Recognition of a Methyloglobulus DUF2829 protein by an antibody Fv

This site on the DUF2829 domain-containing protein from Methyloglobulus asks a binder to cover greasy side chains while accommodating the acids beside them. A loop presents tryptophan, proline and leucine, and the neighbouring helices mix small nonpolar patches with carboxylates that are costly to bury without a partner. Every structure and binding effect described here is computed; none is measured.

Target sequence: MNKSWSDSLKEATRQALQDCWPLSEDGCLHMKNGNGSFGTMRSGDLLDEKWLIKDKKTGAEYLYTSIDELIASGWAVD

Starting Fv: VH: EVQLQQSGPELVQPGASVKISCKTSGYTFTSYNMHWVKQSHGKSLEWIGGILPAIGYASYKQSFKDKATLTVDKSSSTAYMELNSLTSEDSAVYYCATGRLAYWGQGTLVTVSA VL: DILLTQSPAILSVSPGERVSFSCRASQSVSIILHWFQQRINGSPRLLIEYISRSVSGIPSRFSGSGSGTDFTLTINSVESEDIADYYCQQQYGSTMTFGSGTKLEIK

Residues are numbered sequentially along each chain. At the outset, heavy-chain Asn33, His35, Leu52 and Ser59 and light-chain Gln91 and Met96 surround the target's Trp21. Heavy-chain Asn33 also hydrogen bonds to target Asp19, while light-chain Ile31 and Tyr50 rest against target Leu47. Each step modifies the best design so far, called the parent.

Swapping heavy-chain leucine 52 to proline is predicted to be detrimental to binding. Leucine lies against the target's Gln15, Trp21 and Pro22, whereas proline reaches only Trp21. Small gains elsewhere apparently cannot repay the lost coverage, and the parent stays.

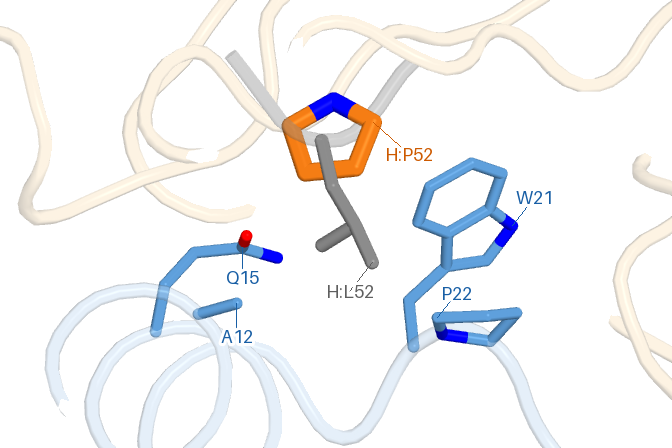
Heavy-chain leucine 52 to proline near target Gln15, Trp21 and Pro22, with the old side chain gray, the new one orange and target residues blue. Each close-up shows one of several predicted models, with close polar atoms joined by dashes; the text goes by what most predictions agree on, which may be fewer bonds.

For heavy-chain tyrosine 57 to phenylalanine together with heavy-chain arginine 100 to tyrosine, the computed verdict is far worse. In the parent, Tyr57 only grazes target Pro22, while Arg100 hydrogen bonds to the backbone of target Gln18 and lies against Asp19. The variant cannot be placed reliably and is dropped. Removing a cation beside an acid is a plausible cause, but the swaps are not tested separately.

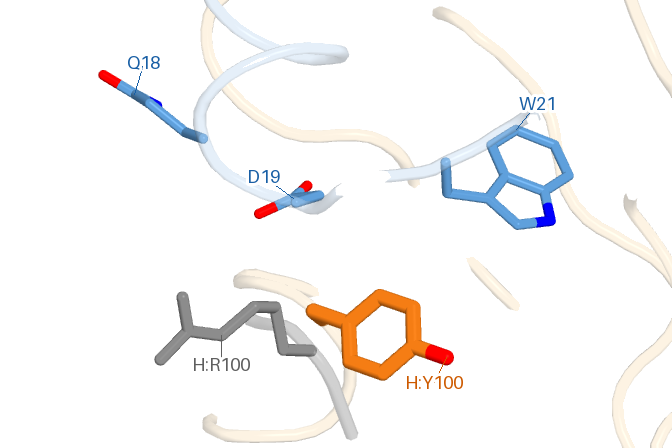
Heavy-chain arginine 100 to tyrosine near target Gln18, Asp19 and Trp21.

The variant combining heavy-chain isoleucine 55 to histidine with light-chain tyrosine 92 to asparagine is a weaker predicted binder than the parent. Histidine keeps target Ala12 and trades Ser8 for Leu9, asparagine gives up the tyrosine's contact with target Glu25, and heavy-chain Thr30 lets go of target Glu11. Both swaps make a packing residue more polar, so either could be responsible. Neither is kept.

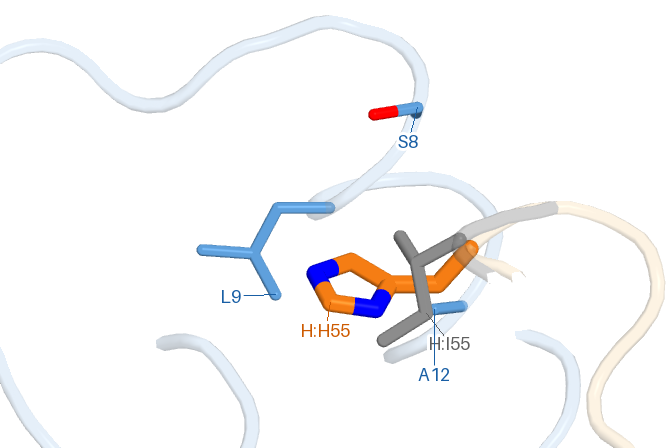
Heavy-chain isoleucine 55 to histidine near target Ser8, Leu9 and Ala12.

In silico, heavy-chain alanine 54 to glycine should lower affinity. The alanine methyl sits against the target's Glu11 and Ala12. Without it, this backbone and heavy-chain Lys74 hydrogen bond to target Ser8, but heavy-chain Thr30 loses its bond to Glu11. The close fit of the methyl seems worth more than the new polar contacts, and alanine stays.

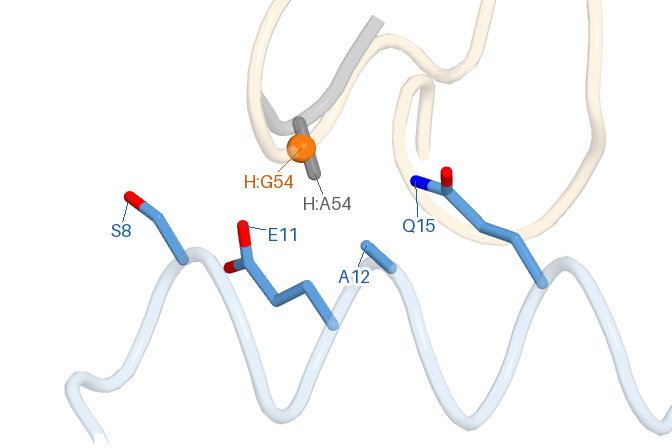
Heavy-chain alanine 54 to glycine near target Ser8, Glu11 and Ala12.

With heavy-chain isoleucine 51 changed to leucine, the Fv is expected to bind about as well as the parent. Both isomers merely brush target Trp21, so the interface probably notices little difference. The parent is retained.

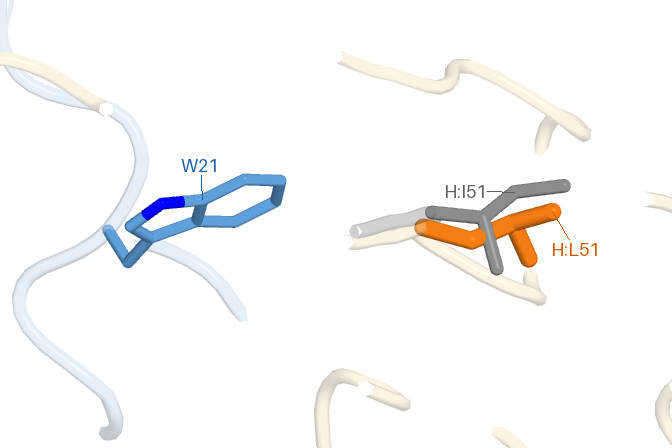
Heavy-chain isoleucine 51 to leucine near target Trp21.

Heavy-chain asparagine 33 to phenylalanine seems, in the model, to diminish affinity greatly. Asparagine hydrogen bonds to target Asp19 and the Trp21 backbone while nestling against both residues. A phenyl ring offers no hydrogen bonding and probably crowds this polar spot. No dependable complex emerges, and the swap is discarded.

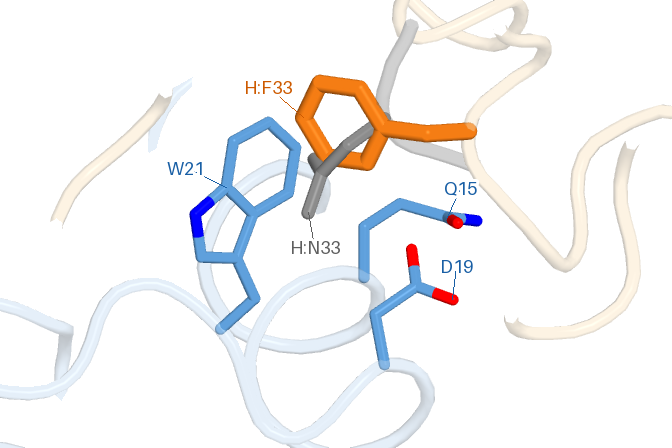
Heavy-chain asparagine 33 to phenylalanine near target Gln15, Asp19 and Trp21.

Applied together, heavy-chain glycine 50 to serine and light-chain tyrosine 92 to leucine are predicted to be roughly neutral for binding. Serine makes fuller contact with target Trp21, and leucine takes over the tyrosine's place against target Glu25. Other contacts form, but heavy-chain Thr30 releases target Glu11 and heavy-chain Asn33 loses its bond to the Trp21 backbone. Gains and losses may cancel, and the parent stands.

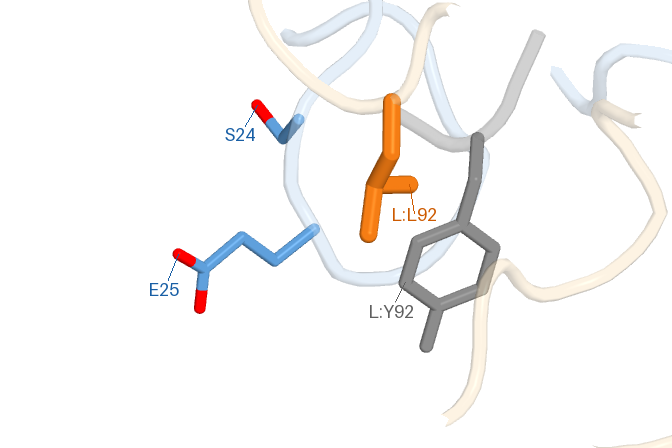
Light-chain tyrosine 92 to leucine near target Ser24 and Glu25.

For light-chain isoleucine 32 to threonine, the prediction is far worse binding. Isoleucine only skims the target's Leu23 and Ser43, yet the variant finds no convincing binding position. Such light contacts do not explain the result; perhaps the isoleucine supports its own loop. It stays.

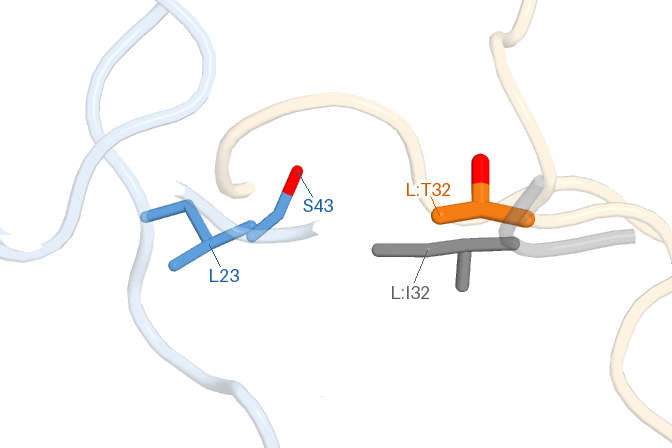
Light-chain isoleucine 32 to threonine, overlaid on the parent's pose near target Leu23 and Ser43.

The light-chain glycine 93 to glutamate variant is modelled as a much weaker binder than the parent. Glycine sits lightly beside the target's Leu23, Ser24 and Glu25. Glutamate presses against Ser24 and Glu25, bringing like charges together, and light-chain Tyr92 and heavy-chain Thr30 lose their target contacts. Both repulsion and added bulk may contribute, and the swap is set aside.

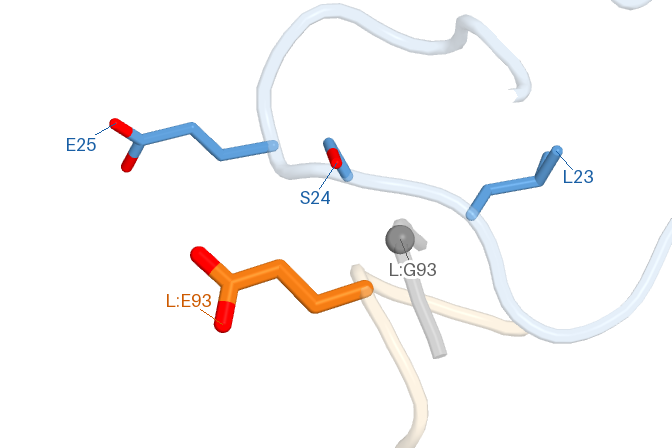
Light-chain glycine 93 to glutamate near target Leu23, Ser24 and Glu25.

In silico, light-chain glycine 93 to leucine should lower affinity sharply. No trustworthy pose remains. Because leucine is uncharged, repulsion cannot account for both results here. The likelier common cause is a shortage of room beside the target loop, or a backbone shape that needs glycine, which is retained.

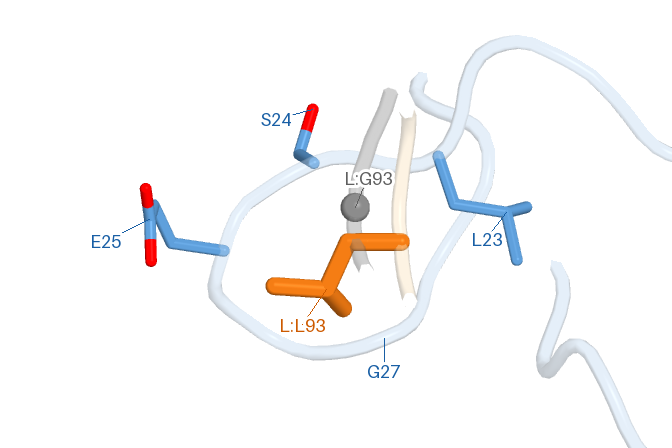
Light-chain glycine 93 to leucine near target Leu23, Ser24 and Glu25.

With heavy-chain tyrosine 32 to histidine and heavy-chain asparagine 33 to serine, the Fv is predicted to bind far more tightly. Where tyrosine hardly meets the target, histidine lies against Asp19 and hydrogen bonds to it. Serine preserves the hydrogen bonding to Asp19 and the packing with Trp21, though not the bond to the Trp21 backbone. The backbone of heavy-chain Ser31 also gains a bond to target Gln18. Compact donors appear to satisfy the carboxylate well, although the credit cannot be divided between the swaps. This variant becomes the parent.

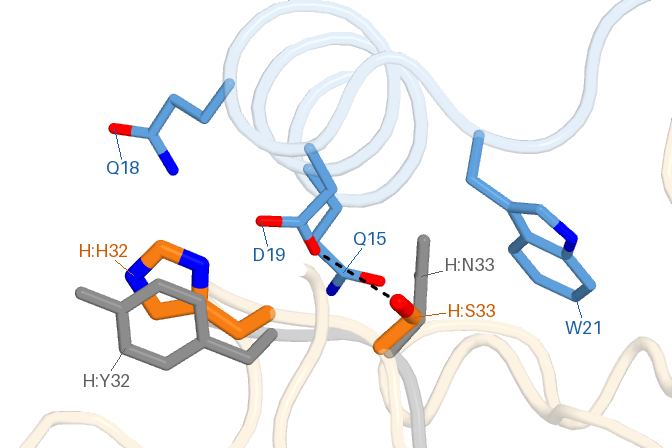
Heavy-chain tyrosine 32 to histidine and asparagine 33 to serine near target Gln18, Asp19 and Trp21.

Heavy-chain alanine 54 to tyrosine seems to diminish the computed affinity. The ring extends contact from target Glu11 to Asp7 and Ser8, but nearby hydrogen bonds rearrange and light-chain Ile31 leaves target Leu47. The bulk may shift the whole Fv. With glycine also disfavoured, a methyl looks well matched to this spot, and alanine remains.

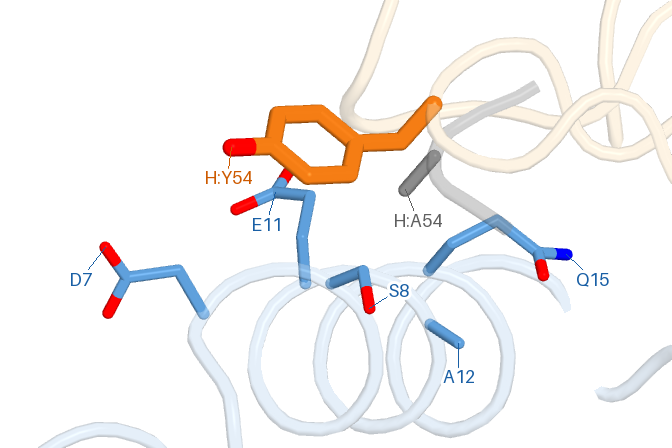
Heavy-chain alanine 54 to tyrosine near target Asp7, Ser8 and Glu11.

Light-chain isoleucine 31 to arginine is predicted to be beneficial for binding. Arginine keeps the contact with target Leu47 and adds a salt bridge to Asp48, displacing light-chain Arg53 from that role. Light-chain Ile32 also comes to rest on Leu47. An aliphatic stem with a cationic tip probably suits this pairing of leucine and acid, and the swap is carried forward.

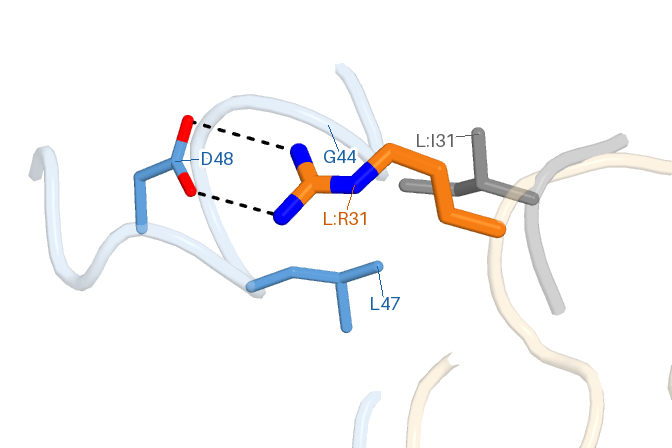
Light-chain isoleucine 31 to arginine near target Gly44, Leu47 and Asp48.

For heavy-chain leucine 52 to methionine, the computed verdict is better. Methionine holds the target's Gln15, Trp21 and Pro22 and also reaches Ala12. The longer, flexible chain appears to fill space between helix and loop that proline leaves open. It joins the parent.

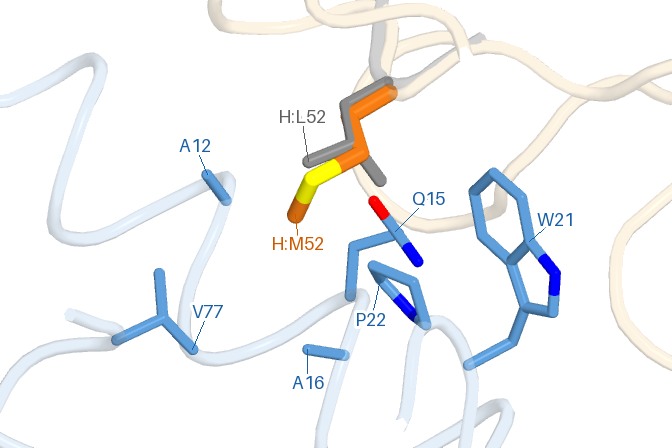
Heavy-chain leucine 52 to methionine near target Ala12, Gln15, Trp21 and Pro22.

The light-chain tyrosine 50 to tryptophan variant is essentially no different from the parent in predicted binding. Either ring lies against target Leu47, and the larger one finds no new partner. Tyrosine stays.

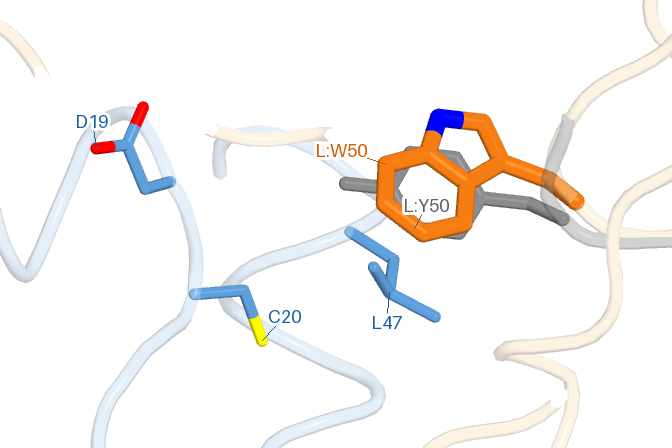
Light-chain tyrosine 50 to tryptophan near target Asp19, Cys20 and Leu47.

The best design overall carries heavy-chain His32, Ser33 and Met52 and light-chain Arg31. Its interface is modelled with confidence, and its predicted binding is far better than that of the starting Fv.

Final Fv: VH: EVQLQQSGPELVQPGASVKISCKTSGYTFTSHSMHWVKQSHGKSLEWIGGIMPAIGYASYKQSFKDKATLTVDKSSSTAYMELNSLTSEDSAVYYCATGRLAYWGQGTLVTVSA VL: DILLTQSPAILSVSPGERVSFSCRASQSVSRILHWFQQRINGSPRLLIEYISRSVSGIPSRFSGSGSGTDFTLTINSVESEDIADYYCQQQYGSTMTFGSGTKLEIK

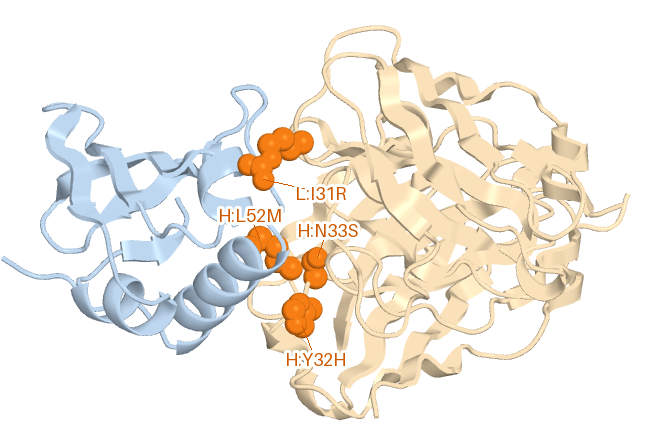
The whole final complex, with the target pale blue, the Fv pale orange and side chains that differ from the start as orange spheres.

Against this target, the predictions favor enclosing Trp21 with both chains and satisfying the acids around it. Target Asp19 prefers compact hydrogen-bond donors, supplied jointly at heavy-chain 32 and 33, with heavy-chain Arg100 alongside. Heavy-chain 52 wants a long, flexible hydrophobe, and heavy-chain 54 a methyl against the helix. At light-chain 31, arginine serves both target Leu47 and Asp48, while light-chain Gln91 and Ser94 hydrogen bond to the target loop's backbone. The predictions argue against phenylalanine at heavy-chain 33, proline at heavy-chain 52, shrinking or greatly enlarging heavy-chain Ala54, and threonine at light-chain 32. Light-chain 93 is best left as glycine, with neither an acid nor a bulky hydrophobe beside target Glu25.